Target, PTS sugar transporter subunit IIB from Erysipelotrichaceae: MRILIICSSGMSSSVLVTNMQNAALALKIPAEIKALGRDESSQITLDYDVILLAPQARYQKDRFVKATNGQIPIEVIDPSSYGMLDGKKVLEQALRIAGK

Starting design, a 94-residue minibinder: GAGEVANIVLKADLSLEALEDLQFVAEILLYANFEGEGFDPNIVVNRLKEKHKDDPDVLEAIDYLVTFSEKEFEEAMAFLDRMIRKKVAEEENN

Computed backbone of the complex, before any changes:
Amino acid sequence: MRILIICSSGMSSSVLVTNMQNAALALKIPAEIKALGRDESSQITLDYDVILLAPQARYQKDRFVKATNGQIPIEVIDPSSYGMLDGKKVLEQALRIAGK
Amino acid sequence: GAGEVANIVLKADLSLEALEDLQFVAEILLYANFEGEGFDPNIVVNRLKEKHKDDPDVLEAIDYLVTFSEKEFEEAMAFLDRMIRKKVAEEENN
Repeated sequence: MRILIICSSGMSSSVLVTNMQNAALALKIPAEIKALGRDESSQITLDYDVILLAPQARYQKDRFVKATNGQIPIEVIDPSSYGMLDGKKVLEQALRIAGK
Repeated sequence: GAGEVANIVLKADLSLEALEDLQFVAEILLYANFEGEGFDPNIVVNRLKEKHKDDPDVLEAIDYLVTFSEKEFEEAMAFLDRMIRKKVAEEENN
């Protein structure tokens, strides 16, 4: 499963990714997790199964829906999970929207 | 109160990113004060103060937000939502 996270700067996106990778290992789920900043969003490809947006990026959701032709599920990360860098909860959110 | 944050936002013409960060701070503080179970909002507040350490207007706005009541948070979040949507629309039309 390939997960793209659109992050806000200054929120330790590398820590969140590491925490999600550790949660995926514990659950024995093959996951590839990448984070891009909002200024890198032009680099988005269709090679992801799910896109998660930082709460600060929520107003850009329509832009990403258009860029992916609605083919990739996109959801805003739960604000408390993002603020706490809770990789397990964020991973579980990604799994739920990928499994619909 | 919320009026002081609104004055800062309008006078300083804060960037879209600053407005989004202020709304996130308000959202986290509202959650922590009224729905949080063991959540410490200072982790988020301190990270965003460090991010904006060179912007005294943003720092002042955050300092007001940490003192807000539930009603003041609701007013500030509604105001910030309107300002963010306005800036997003302006950027899309340019």

The site on the target had a largely nonpolar centre (M11, P55, P79, Y82, G83, M84), bordered by polar S9, Q56 and Y59 and by R38 and R58. The binder met it mainly with helix 2, supported by helices 3 and 5. All structures and binding effects here were computed, not measured, and each outcome reflects how a predicted interface was judged.

## Mutant 1: E20K+E27R

In binder helix 2, E20 and E27 formed salt bridges with target R38 and R58, respectively. Relative to the starting design, reversing both charges greatly weakened the predicted association. The binder could no longer be placed reliably, probably because positive side chains now faced both arginines.

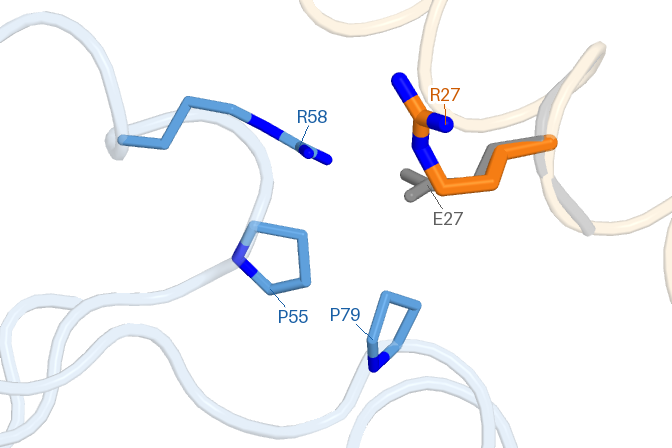
E27R, laid onto the earlier pose near target P55, R58 and P79, with the old side chain gray, the new one orange and target residues blue. These views use one predicted model apiece and draw its polar contacts as dashes; only those that persist from model to model count as bonds in the text.

## Mutant 2: E17D+E35K

Binder E17, in helix 2, hydrogen-bonded to target S9, while loop residue E35 had no lasting contact. With these edits, the running best was predicted to be far outperformed, and both were carried forward. D17 kept the hydrogen bond and K35 stayed clear of the target, so the contacts did not explain the gain. The shorter aspartate may have been easier to hold in place, but neither edit was tested alone.

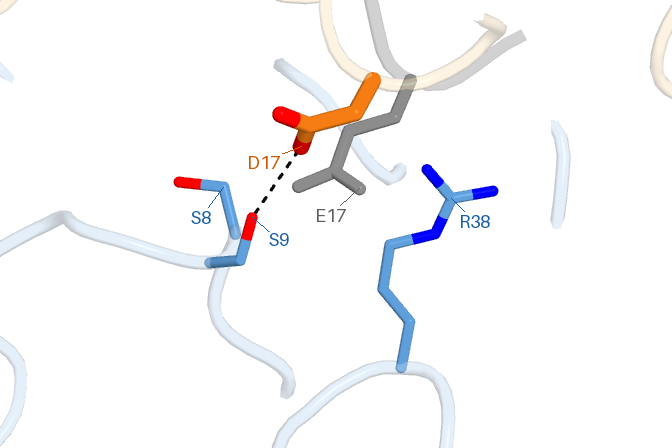
E17D beside target S8, S9 and R38.

## Mutant 3: E27D+K51F

Binder E27 paired with target R58 and rested on P79; K51, in binder helix 3, hydrogen-bonded to target S9 and touched G10. The computed result was a large regression. D27 kept its salt bridge but left target P79, and F51 lay against target S9 and G10 without hydrogen bonds. Shorter reach and the missing donor could each have contributed.

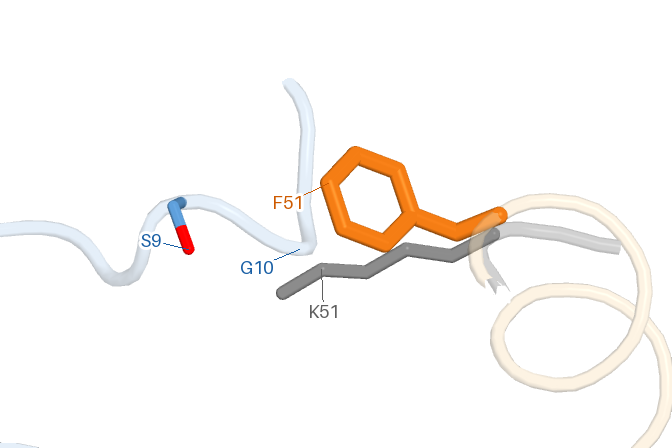
K51F beside target S9 and G10.

## Mutant 4: E20T+D21V+R47Y+K51T

Binder E20 paired with target R38, while binder D21, R47 and K51 hydrogen-bonded to target Q56, the G83 backbone and S9, respectively. Following these edits, the binder was expected to bind far less tightly. No dependable arrangement of the complex emerged, plausibly because helices 2 and 3 lost polar anchors together.

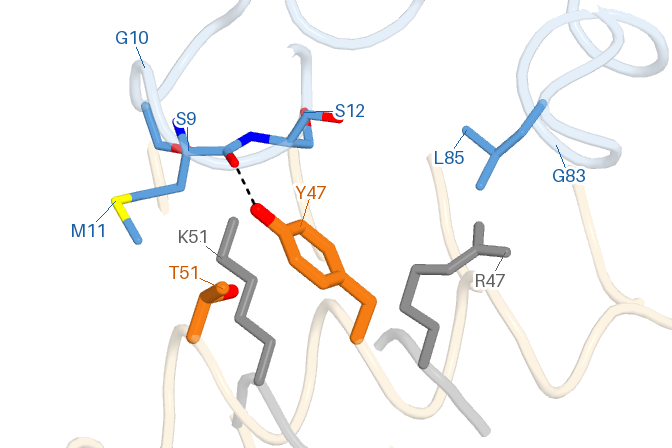
R47Y+K51T near target S9, G10, M11, G83 and L85.

## Mutant 5: E4K+A26G+Y31R+F73L

Binder Y31, in helix 2, only grazed target P79; binder E4, A26 and F73, in helices 1, 2 and 5, made no consistent contact. Relative to the running best, the edits strengthened the modelled association, and all four were kept. R31 formed a salt bridge with target D78 and settled against P79, which binder I28 no longer touched. Arginine plausibly suited a spot offering both an acid and a proline ring, though its share of the gain was not isolated.

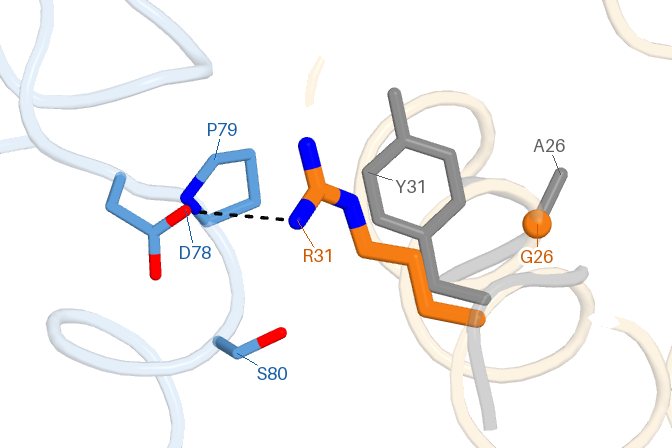
Y31R+A26G with target D78, P79 and S80.

## Mutant 6: D17G+D21M+E37Q+V44A

Binder D17 by now engaged both target S9 and R38. Binder D21 and loop residue E37 hydrogen-bonded to target Q56 and S80, and V44 in helix 3 touched target G83. Against this mutant, the running best was predicted to be much the better binder. The mutant's placement was uncertain, perhaps because several hydrogen bonds were removed and glycine loosened helix 2.

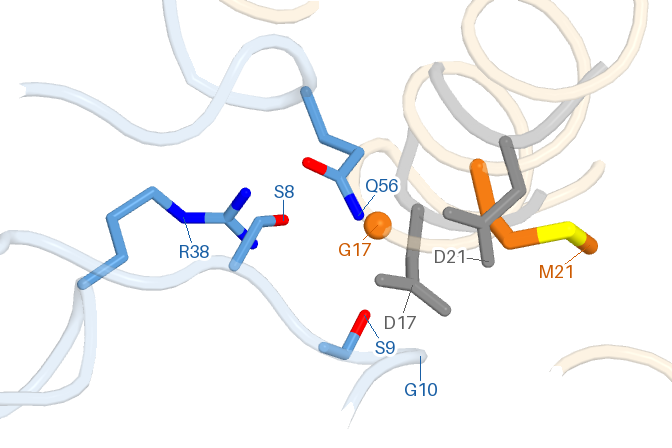
D17G+D21M near target S9, R38 and Q56.

## Mutant 7: Q23K+R31S

In binder helix 2, Q23 hydrogen-bonded to target Y59, and R31 engaged target D78 and P79. Predicted binding showed essentially no change, and the running best stood. K23 kept the hydrogen bond but sat near the like charge of target R58, and S31 made no stable contact. The salt bridge at position 31 therefore looked dispensable, unless K23 offset its loss.

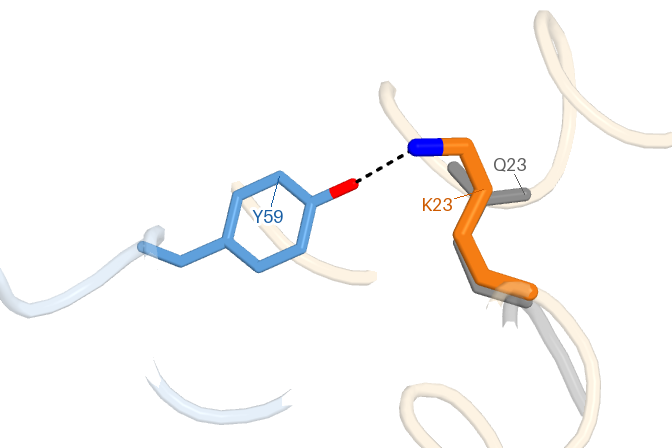
Q23K beside target Y59.

## Mutant 8: E20F+D81M

Binder E20 paired with target R38, and D81, in binder helix 5, hydrogen-bonded to target Y59. After these edits, much looser binding was predicted. F20 lay against target R38, Q56 and Y59, M81 only brushed target R58, and binder Q23, I84 and R85 all lost target Y59. Nonpolar packing apparently could not replace what the acids supplied.

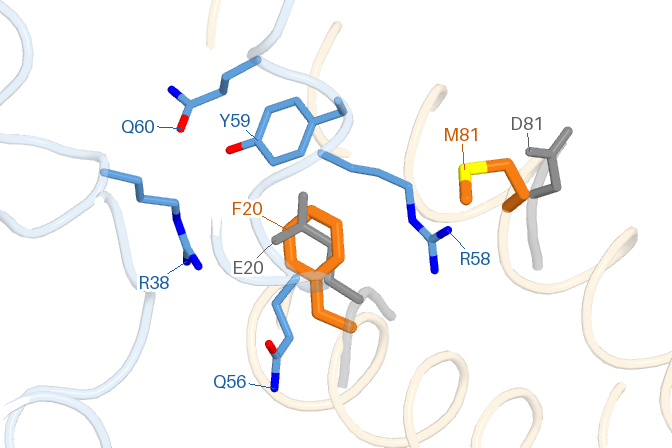
E20F+D81M among target R38, Q56, R58 and Y59.

## Mutant 9: R31Y+K35G

Binder R31 bridged to target D78 and leaned on P79, while K35 sat in a binder loop without steady contact. Relative to the running best, the pair weakened the computed association. Y31 retained only the proline contact. Since serine had been tolerated in mutant 7, an awkward tyrosine or a more flexible loop seemed likelier causes than the lost charge alone.

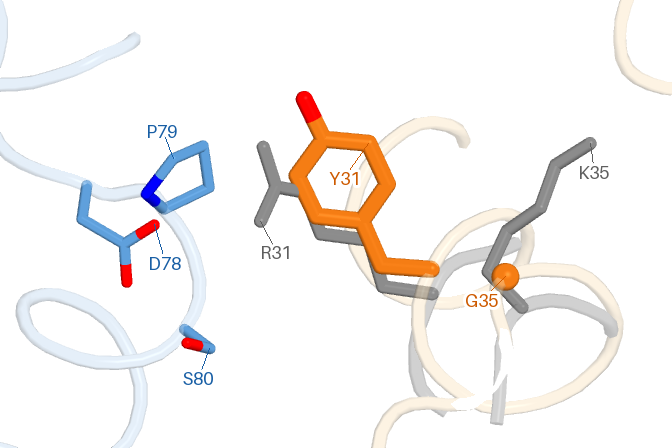
R31Y+K35G with target D78, P79 and S80.

## Mutant 10: D17E+R31Y

Binder D17 engaged target S9 and R38, and binder R31 engaged target D78 and P79. With both starting residues restored, the running best remained by far the better predicted binder. E17 hardly reached target S9, Y31 touched only target P79, and binder E20 lost its bridge to target R38. The extra methylene at 17 may have disturbed the neighbouring polar contacts, adding to any cost of tyrosine.

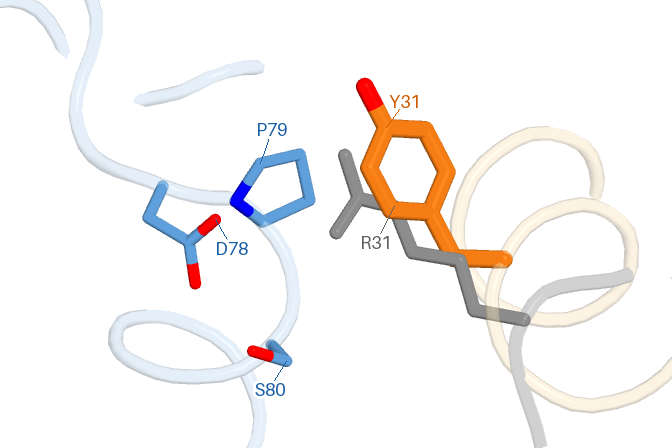
R31Y beside target D78, P79 and S80.

## Mutant 11: A6I+R31Y

Binder A6, in helix 1, had no regular target contact, whereas R31 paired with target D78. The prediction was a large step back from the running best. I6 stayed off the interface, Y31 rested on target P79, and binder Q23 and D81 lost their hydrogen bonds to target Y59. The drop exceeded that of mutant 9, suggesting that the bulkier isoleucine shifted the binder's helices.

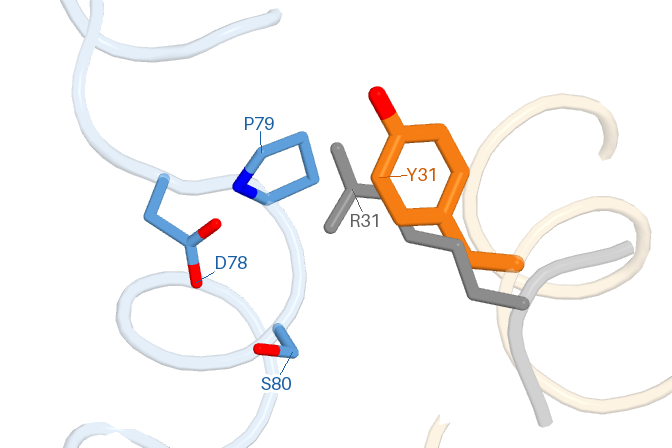
R31Y with target D78, P79 and S80.

## Mutant 12: F24L+E27L

Binder F24, in helix 2, nestled among target P55, Q56, P79, Y82 and G83, and binder E27 paired with target R58. Following these edits, the binder was expected to hold the target far less tightly. L24 reached only target Y82, and L27 made glancing contacts without a salt bridge. Leucine probably covered too little of the central patch and could not stand in for the acid.

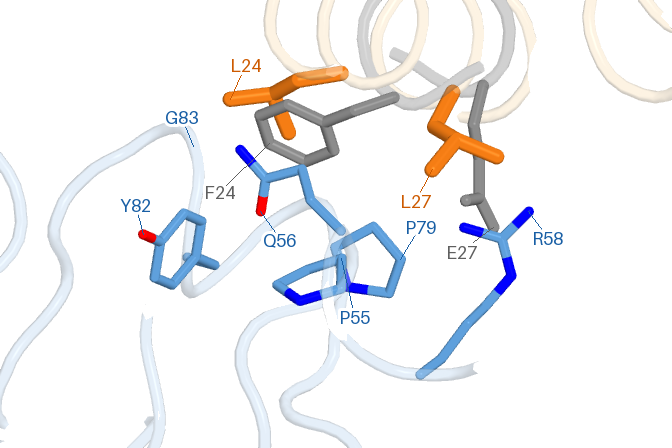
F24L+E27L among target P55, R58, P79 and Y82.

## Mutant 13: D17H+F24R

Binder D17 engaged target S9 and R38, while binder F24 filled the centre of the site. Relative to the running best, the edits sharply weakened the predicted association. No trustworthy binding geometry remained. Burying a charge in the nonpolar patch was a likely cause, possibly compounded by losing the acid at 17.

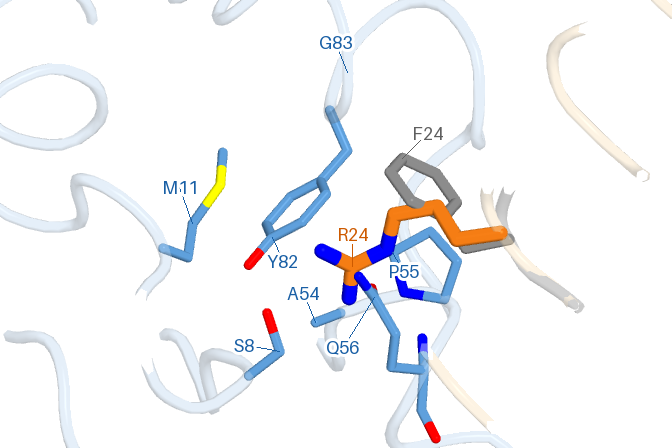
F24R, laid onto the earlier pose, among target M11, P55, Q56, Y82 and G83.

## Mutant 14: Q23F+E70R

Binder Q23 hydrogen-bonded to target Y59, and E70, in binder helix 5, had no persistent contact. With these edits, the running best was outperformed in the prediction, and both were carried forward. F23 lay against target R58, while R70 remained off the interface. Aromatic rings pack favourably against arginine, which may explain the gain, although a contribution from R70 could not be excluded.

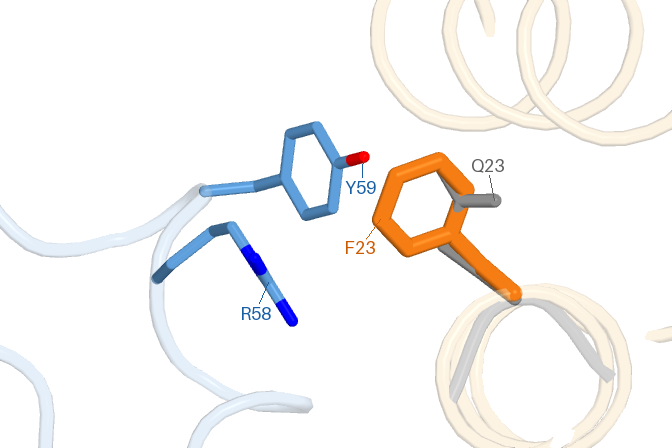
Q23F beside target R58 and Y59.

## Mutant 15: R47H+K51H

Binder R47 touched target M11 and L85 and hydrogen-bonded to the G83 backbone; binder K51 bonded to the backbone of target S9. The computed outcome was a regression. H47 kept only target M11, while H51 touched target S9 and G10 and hydrogen-bonded to the serine side chain. Histidine was probably too short to reach either backbone partner.

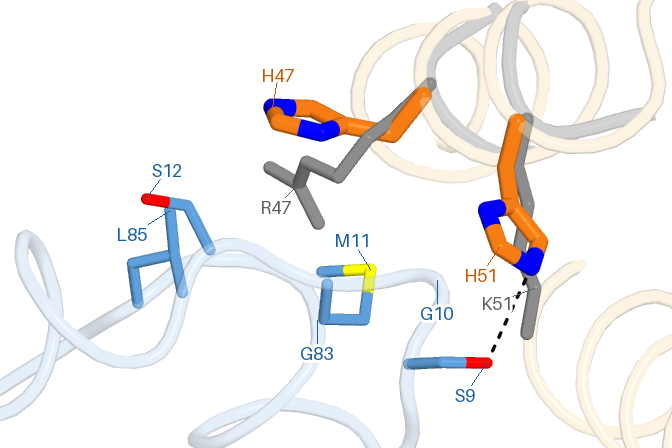
R47H+K51H near target S9, G10, M11, G83 and L85.

## Mutant 16: D17E+E27R+R31P+I84T

Binder D17 hydrogen-bonded to target S9, binder E27 and R31 paired with target R58 and D78, and I84 in helix 5 touched target Y59. After these edits, far weaker binding was predicted. That hydrogen bond and both salt bridges disappeared, although R27 still touched target P79 and T84 target Y59. Charge reversal and a proline in helix 2 were both plausible contributors.

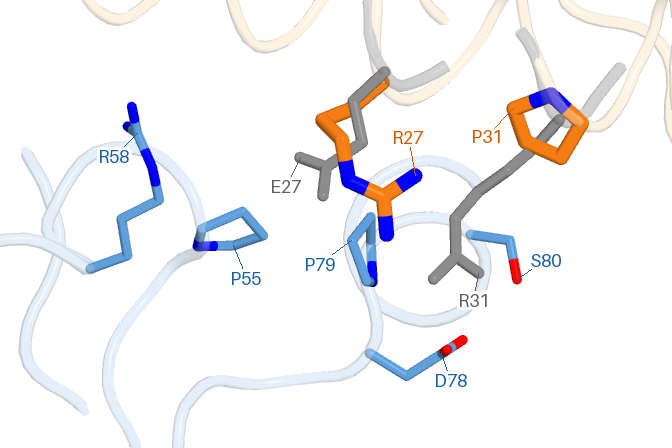
E27R+R31P near target R58, D78, P79 and S80.

## Overall best design

Mutant 14 was the best design, carrying E4K+E17D+Q23F+A26G+Y31R+E35K+E70R+F73L. It was predicted to bind far better than the start, with a confidently modelled interface.

Final sequence: GAGKVANIVLKADLSLDALEDLFFVGEILLRANFKGEGFDPNIVVNRLKEKHKDDPDVLEAIDYLVTFSRKELEEAMAFLDRMIRKKVAEEENN

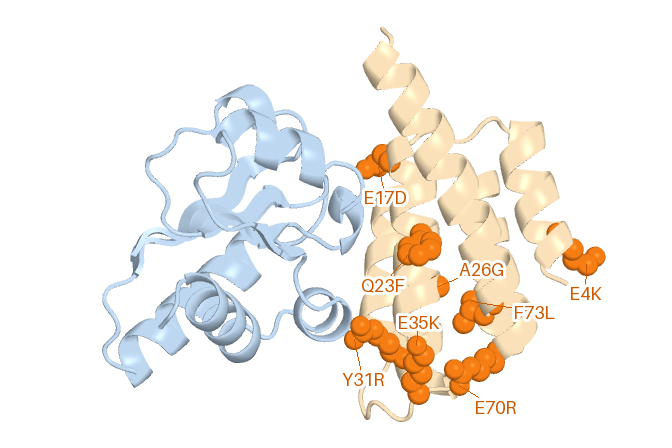
The whole final complex, with the target pale blue, the binder pale orange and side chains that differ from the start as orange spheres.

## What the target wants from a binder

Because edits always came in groups, preferences at single positions are inferences. The predictions favoured a binder helix 2 with an aromatic F24 on the nonpolar centre, flanked by acids: E20 for target R38, D21 for target Q56 and E27 for target R58. Length appeared to matter, with aspartate preferred at 17 and glutamate at 27. Phenylalanine at 23 and arginine at 31 each accompanied a gain, though serine at 31 was tolerated.

Elsewhere on the binder, the predictions favoured long hydrogen-bond donors, R47 and K51, reaching the target backbone, and D81, I84 and R85 gathered around target Y59. They disfavoured designs with positive or nonpolar replacements for the interface acids, leucine or arginine at 24, tyrosine or proline at 31, or shorter or aromatic side chains at 47 and 51.